An acidic protein surface with hydrophobic side chains scattered among its charges sets a binder two tasks at once: to cover the nonpolar patches, and to leave each carboxylate with either water or a polar partner. The site on Immunity protein 8 from Streptomyces is such a surface, with strands rich in valine and glutamate beside a loop rich in aspartate and proline.

Target sequence, possibly one domain of the protein: MILPLTHERAELVEVVRIGDPAGQLGSRGLSGEVVEVWVEDEAREALGLAAELPDSAKYRCFLPGWGIRAYDIDDPGPDPLFEVAFCFQCNGARIWGRDVPEELRRQDFDAQSPAGRELLRRFRACVAS

Starting minibinder, 65 residues: QRSFSSPSTEEEKIERVMERFSRILMAVTGLSKEEAAQIMKDEFDSGGKPALAAFAERFYNRVVQ

Backbone model:
Amino acid sequence: MILPLTHERAELVEVVRIGDPAGQLGSRGLSGEVVEVWVEDEAREALGLAAELPDSAKYRCFLPGWGIRAYDIDDPGPDPLFEVAFCFQCNGARIWGRDVPEELRRQDFDAQSPAGRELLRRFRACVAS
Amino acid sequence: QRSFSSPSTEEEKIERVMERFSRILMAVTGLSKEEAAQIMKDEFDSGGKPALAAFAERFYNRVVQ
């Protein structure tokens, strides 16, 4: 998966649980509840896993359950560098952000890859009791 | 000044997160650094890093929209 170049500056990542997957299809950005905040090494590792996601054939659905908001931790502005919604069922992702090129905004990924399985495991761990 | 092979302690990471959200709170409310820091500490004590992010997002939505 190709991330925006700004991901190299991202040391704060909000993990978002998407409560209304169907509502994301026409959305202007990621919505849902922040369930965790990854900082520094944890943020870079998660973005590294996302960047390692292999390309794949996309199913026609888009029902994302998880997303991230990536921030430059040293820039206190309210806008993220970019946001991603991941549909692990549908092998599809969407990326939002002011400086995100159009060609990166809709991408496919192999959710069954080692990187996909690990990223989903980390997302699920954020809400496990 | 850290290298990628020398990660911050959890306490240092929390301080960076709290500092970021304190600066956002000061910018949108005009509170002092001490007031903003105390509010962020109270929010962190109640719900950790997710509570800080949720709190700051509420202020952003009220001020920007």
């Amino acid at each position: 998966m190709i991330l925006p170049l700004t991901h190299e500056r991202a040391e704060l990542v909000e993990v978002v649980r998407i409560g209304d997957p169907a509502g994301q299809l026409g959305s202007r950005g990621l919505s849902g509840e922040v369930v965790e905040v990854w900082v520094e090494d944890e943020a870079r590792e998660a973005l590294g896993l996302a960047a390692e996601l292999p390309d794949s054939a996309k199913y026609r659905c888009f029902l994302p359950g998880w997303g991230i908001r990536a921030y430059d931790i040293d820039d206190p502005g309210p806008d993220p560098l970019f946001e991603v919604a991941f549909c692990f069922q549908c092998n599809g992702a969407r990326i939002w952000g002011r400086d995100v090129p159009e060609e990166l905004r809709r991408q496919d990924f192999d959710a069954q890859s080692p990187a996909g399985r690990e990223l989903l495991r980390r997302f699920r761990a954020c809400v496990a009791s | 000044q850290r290298s990628f092979s020398s990660p911050s302690t959890e306490e240092e990471k929390i301080e960076r997160v709290m500092e970021r959200f304190s600066r956002i709170l000061m910018a949108v409310t005009g509170l002092s650094k001490e007031e903003a820091a105390q509010i962020m500490k109270d929010e962190f004590d109640s719900g950790g890093k997710p509570a800080l992010a949720a709190f700051a997002e509420r202020f952003y939505n009220r001020v920007v929209q």

The binder met the target mainly through helices 1 and 3. Each design was made from the running best, initially the starting sequence, and compared with it. All structures were computed, and the changes in binding reflect how a structure prediction model scored each interface, with nothing measured.

## Design 1: R23E and Y60L

Binder R23 in helix 1 rested against target P76, and binder Y60 in helix 3 against target P78. With R23E and Y60L together, the design came out far behind in the prediction and was dropped. The model could not place it reliably, and the effects of the two mutations could not be separated.

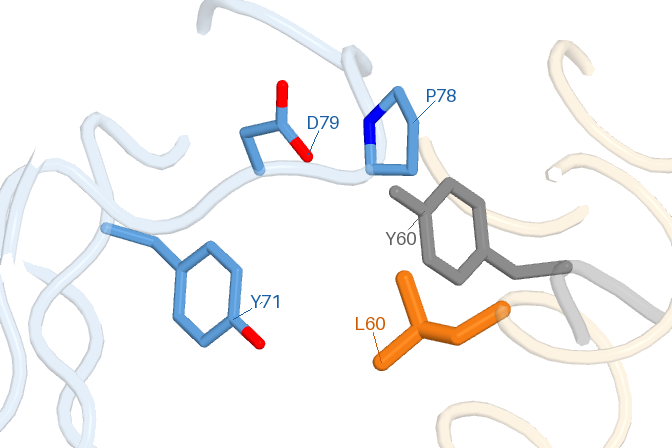
Y60L overlaid on the earlier pose, with the old side chain gray, the new one orange and target Y71, P78 and D79 blue. Here and below, any dashes link polar atoms that lie close in one sampled model; some don't hold up in repeat predictions, and the text doesn't count them.

## Design 2: E57K

E57K reversed the charge of a helix 3 glutamate that formed a salt bridge with target R69. The result was far inferior by the score, so the starting sequence stayed. No dependable binding arrangement emerged, possibly because lysine put a positive charge beside the arginine.

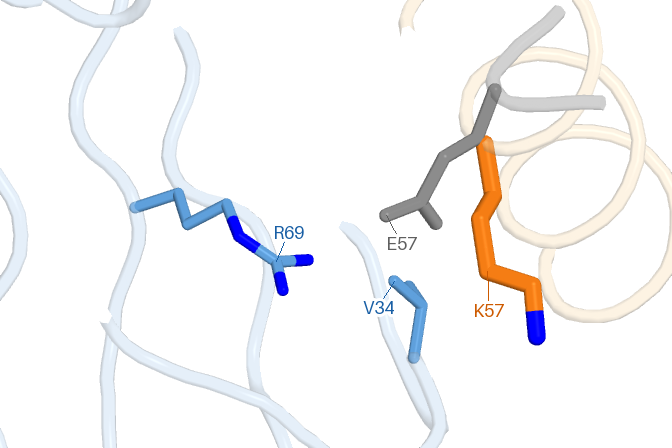
E57K laid onto the earlier pose, with target V34 and R69.

## Design 3: S8R and R23E

S8R replaced a loop serine hydrogen-bonded to target E40, while R23E again replaced the arginine lying against target P76. The pair fell far behind the starting design in the prediction, and its position on the target was uncertain. R23E, shared with design 1, was a suspect but was never tested alone.

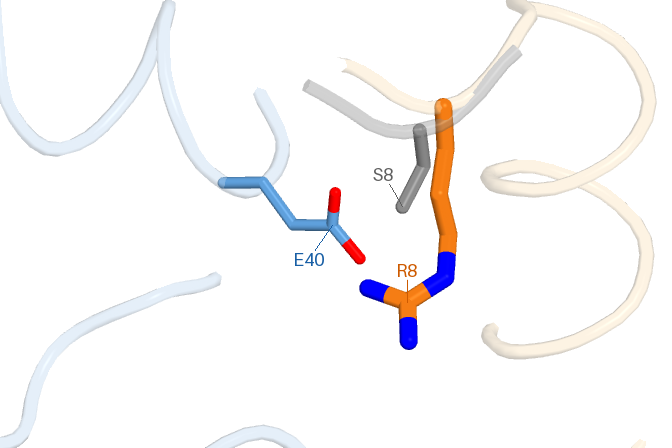
S8R superimposed on the earlier pose, beside target E40.

## Design 4: R20F

In helix 1, binder R20 lay against target Y71, I73 and P76 and hydrogen-bonded to the backbone of D72, D75 and G77. R20F proved far superior by the score and became the running best. The phenylalanine kept the packing partners and added target L12, while binder V17 gained contact with target V37. This largely hydrophobic patch probably suited an aromatic ring better than a charged group that is costly to strip of water, even with the hydrogen bonds gone.

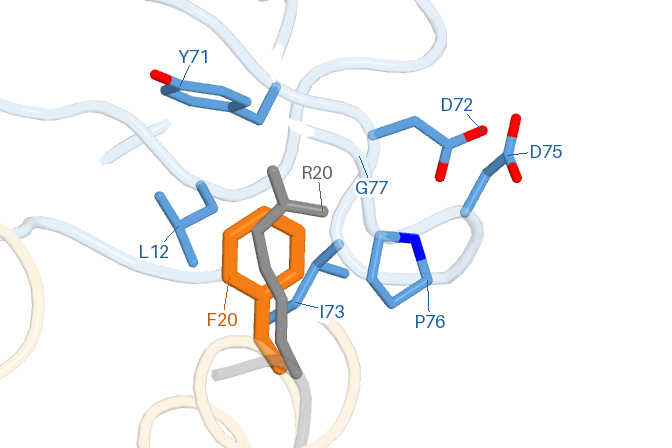
R20F among target L12, Y71, D72, I73, D75, P76 and G77.

## Design 5: V17A

V17A shortened a helix 1 side chain that sat against target V37 and V39. It came out behind the R20F design in the prediction and was not kept. Alanine only grazed target L12, V39 and I73. Binder F21 picked up contact with target V37, but apparently too little to replace the valine's packing.

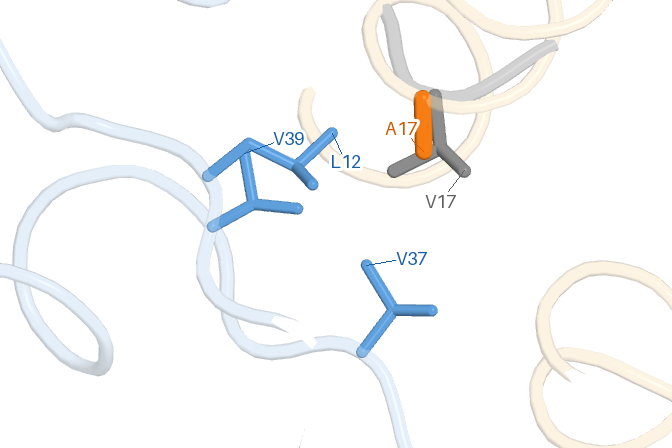
V17A with target L12, V37 and V39.

## Design 6: R16Y

Binder R16, in helix 1, formed salt bridges with target E11, E40 and D74 and leaned on E40 and I73. By the score, R16Y was far inferior to the running best. The model found no convincing placement, likely because a neutral ring could not balance the cluster of carboxylates.

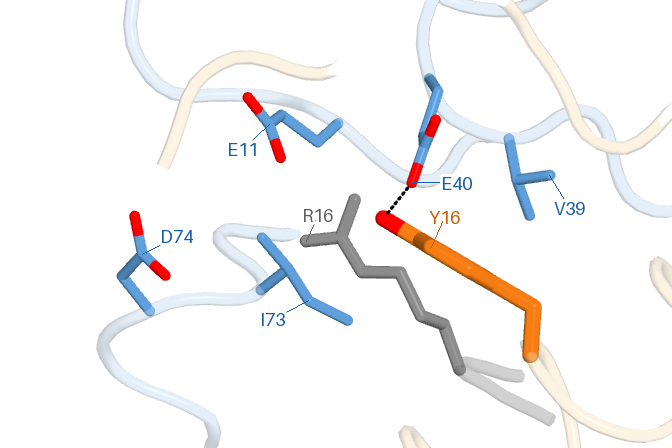
R16Y with target E11, V39, E40, I73 and D74.

## Design 7: S8A

S8A removed the hydroxyl through which the binder's loop hydrogen-bonded to target E40. The prediction put this design far behind the running best. Alanine made only glancing contact with E40, suggesting that the hydrogen bond had helped hold the loop against the target.

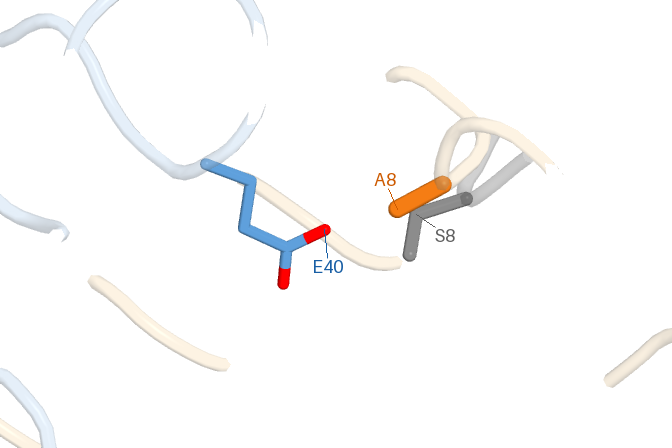
S8A next to target E40.

## Design 8: K49T

Early in helix 3, binder K49 formed a salt bridge with target E36, lay along target V37 and hydrogen-bonded to that valine's backbone. K49T was inferior by the score and was set aside. Threonine made a hydrogen bond to E36 but lost the V37 contacts, probably for lack of reach.

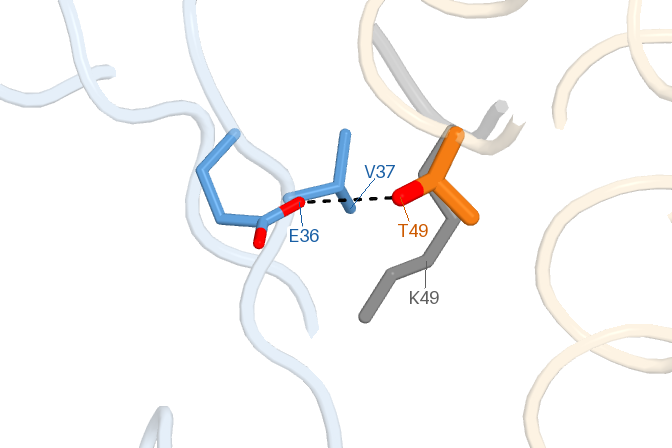
K49T with target E36 and V37.

## Design 9: R16W

R16W put tryptophan in place of the arginine that paired with target E11, E40 and D74. This design landed far behind the running best in the prediction, with no reliable placement. As with tyrosine, aromatic surface seemed a poor substitute for positive charge among these acids.

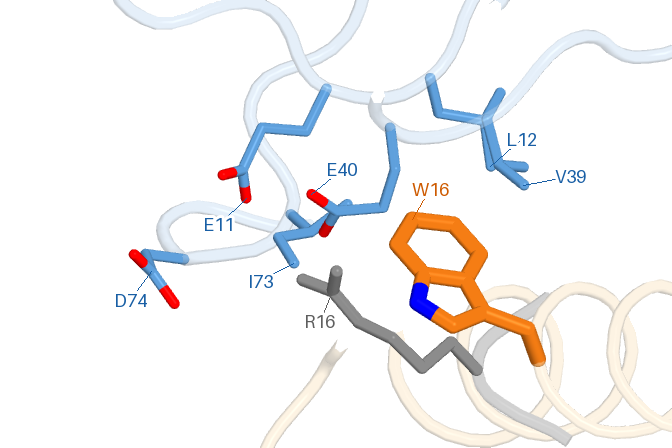
R16W with target E11, L12, V39, E40, I73 and D74.

## Design 10: F21P

F21P changed a helix 1 residue that only brushed target L12 and E14. The design was far inferior to the running best by the score, and the model could not settle on a complex. With so little direct contact to lose, the likelier cause was proline disrupting the helix, since it lacks a backbone amide hydrogen.

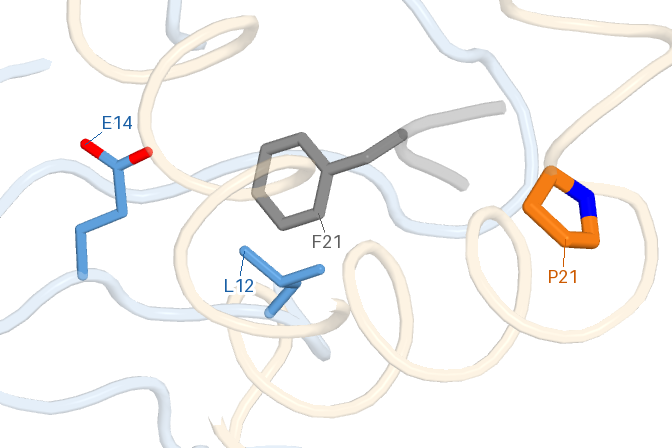
F21P overlaid on the earlier pose, with target L12 and E14.

## Design 11: F21M and Y60W

F21M altered the same light contact with target L12 and E14, and Y60W enlarged the ring resting on target P78. Together they came out far behind in the prediction, leaving R20F as the only retained mutation. There was no trustworthy geometry to explain the loss or assign it to either change.

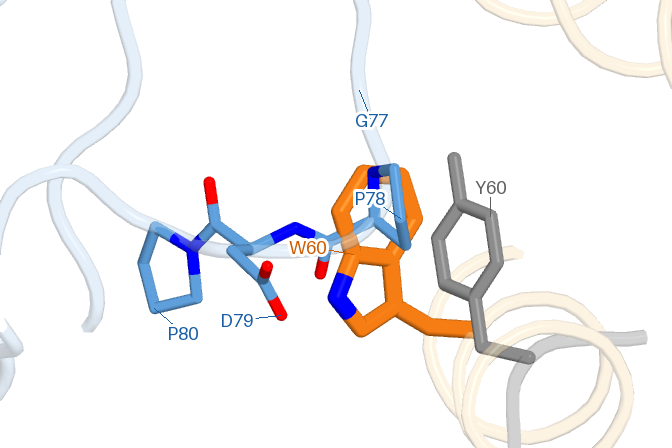
Y60W laid onto the earlier pose, with target G77, P78, D79 and P80.

## Design 12: E57H

E57H exchanged the glutamate paired with target R69 for histidine. The design was superior by the score, and E57H joined R20F in the running best. Histidine hydrogen-bonded to target E14 and lay against both E14 and R69, so the salt bridge was dispensable. A mostly neutral, polar ring may fit between these opposite charges better than glutamate or lysine, each of which would repel one neighbour.

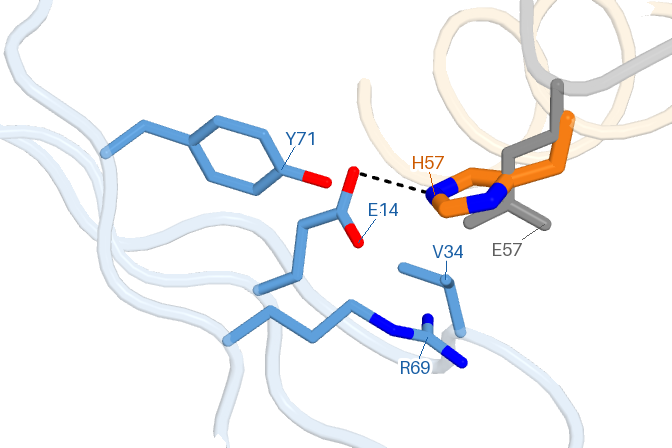
E57H with target E14, V34, R69 and Y71.

## Design 13: K49Y

K49Y replaced the lysine that engaged target E36 and the backbone of target V37. It finished behind the new running best in the prediction. Tyrosine covered target V37 and V39 but made neither polar interaction. Threonine had also lost the backbone hydrogen bond, which points to that bond as part of lysine's value.

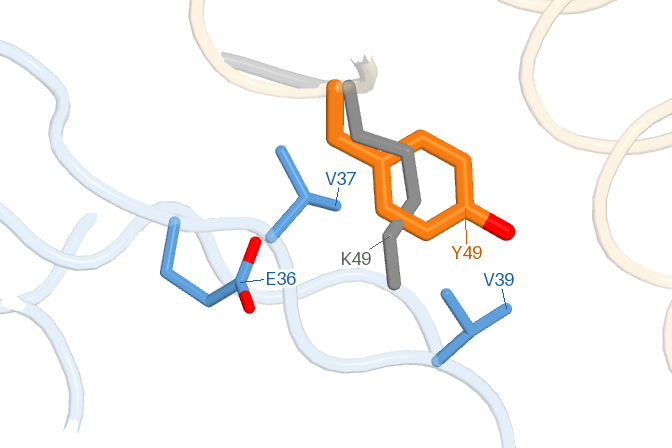
K49Y with target E36, V37 and V39.

## Design 14: A53P

Binder A53 sat within helix 3, against target V34. A53P was far inferior by the score and was discarded. The model gave no credible placement, plausibly because proline distorted the helix where it ran close to the target's strands.

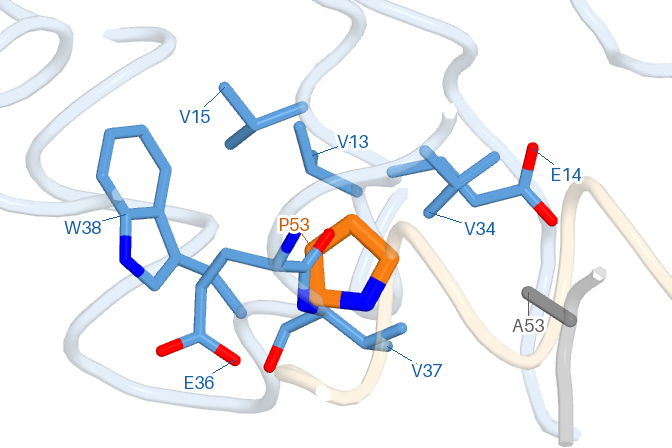
A53P superimposed on the earlier pose, with target V13, E14, V15, V34, E36, V37 and W38.

## Design 15: F21Y and A54R

F21Y added a hydroxyl to a ring that skimmed target E14, and A54R lengthened a helix 3 residue with no consistent target contact. The design came out ahead in the prediction, and both mutations were kept. Binder Y21 hydrogen-bonded to target E14, while binder R54 lay against target E33, formed a salt bridge with it and hydrogen-bonded to the backbone of target V34.

Nearby, binder P50 gained contact with target E36 and binder A53 with target E14, while binder K49 lost its salt bridge. Both mutations gave a carboxylate a new partner, so either or both may have produced the gain.

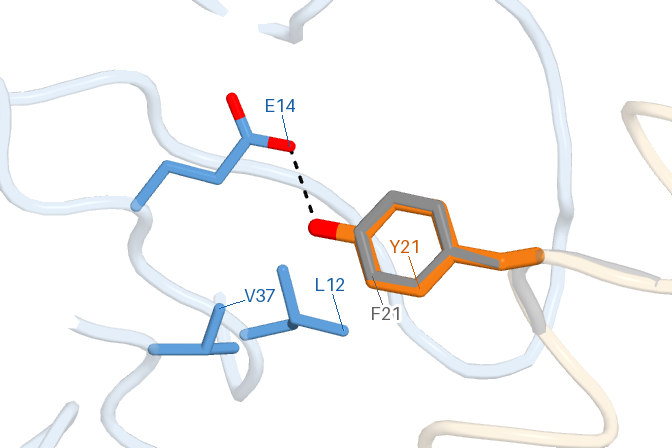
F21Y with target L12, E14 and V37.

## Design 16: P50G

Near the start of helix 3, binder P50 rested on target V35 and E36. P50G was inferior to the running best by the score. Glycine made only faint contact with target V34, V35 and E36, so the design probably missed the ring's packing and perhaps its rigidity.

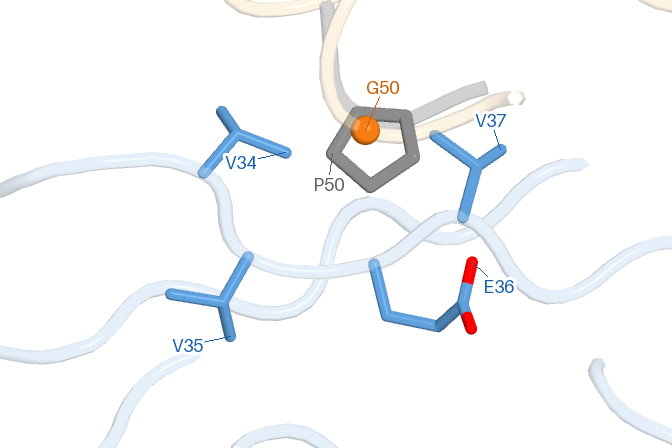
P50G with target V34, V35, E36 and V37.

## The resulting binder

The best overall was design 15, carrying R20F, F21Y, A54R and E57H. It was far superior to the starting design by the score, and its interface was predicted with confidence.

Final sequence: QRSFSSPSTEEEKIERVMEFYSRILMAVTGLSKEEAAQIMKDEFDSGGKPALARFAHRFYNRVVQ

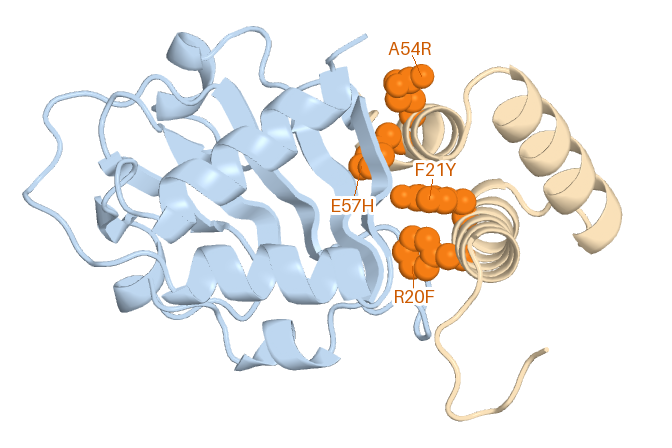
The whole final complex, with the target pale blue, the binder pale orange and the side chains changed from the start as orange spheres.

## What the target wants

On binder helix 1, the predictions favored phenylalanine at position 20 against target L12, Y71, I73 and P76, supported by valine rather than alanine at 17. Next to this hydrophobic patch, they favored arginine at 16 for target E11, E40 and D74, and a loop serine at 8 to hydrogen-bond with E40.

On helix 3, they favored lysine at 49 to reach the backbone of target V37, proline at 50 to rest on the strand, and histidine at 57 between target E14 and R69. Tyrosine at 21 and arginine at 54 were favored as a pair, partnering target E14 and E33. Binder R23 and Y60, which covered target P76 and P78, are reasonable to keep, although they were changed only in double mutants.

The predictions argued against aromatic rings at binder position 16, lysine at 57, proline within the helices at 21 or 53, and trimming the side chains at 8, 17, 49 or 50. Although the site is acidic, they favored positive charge selectively: facing carboxylates, but away from target R69 and the hydrophobic patch.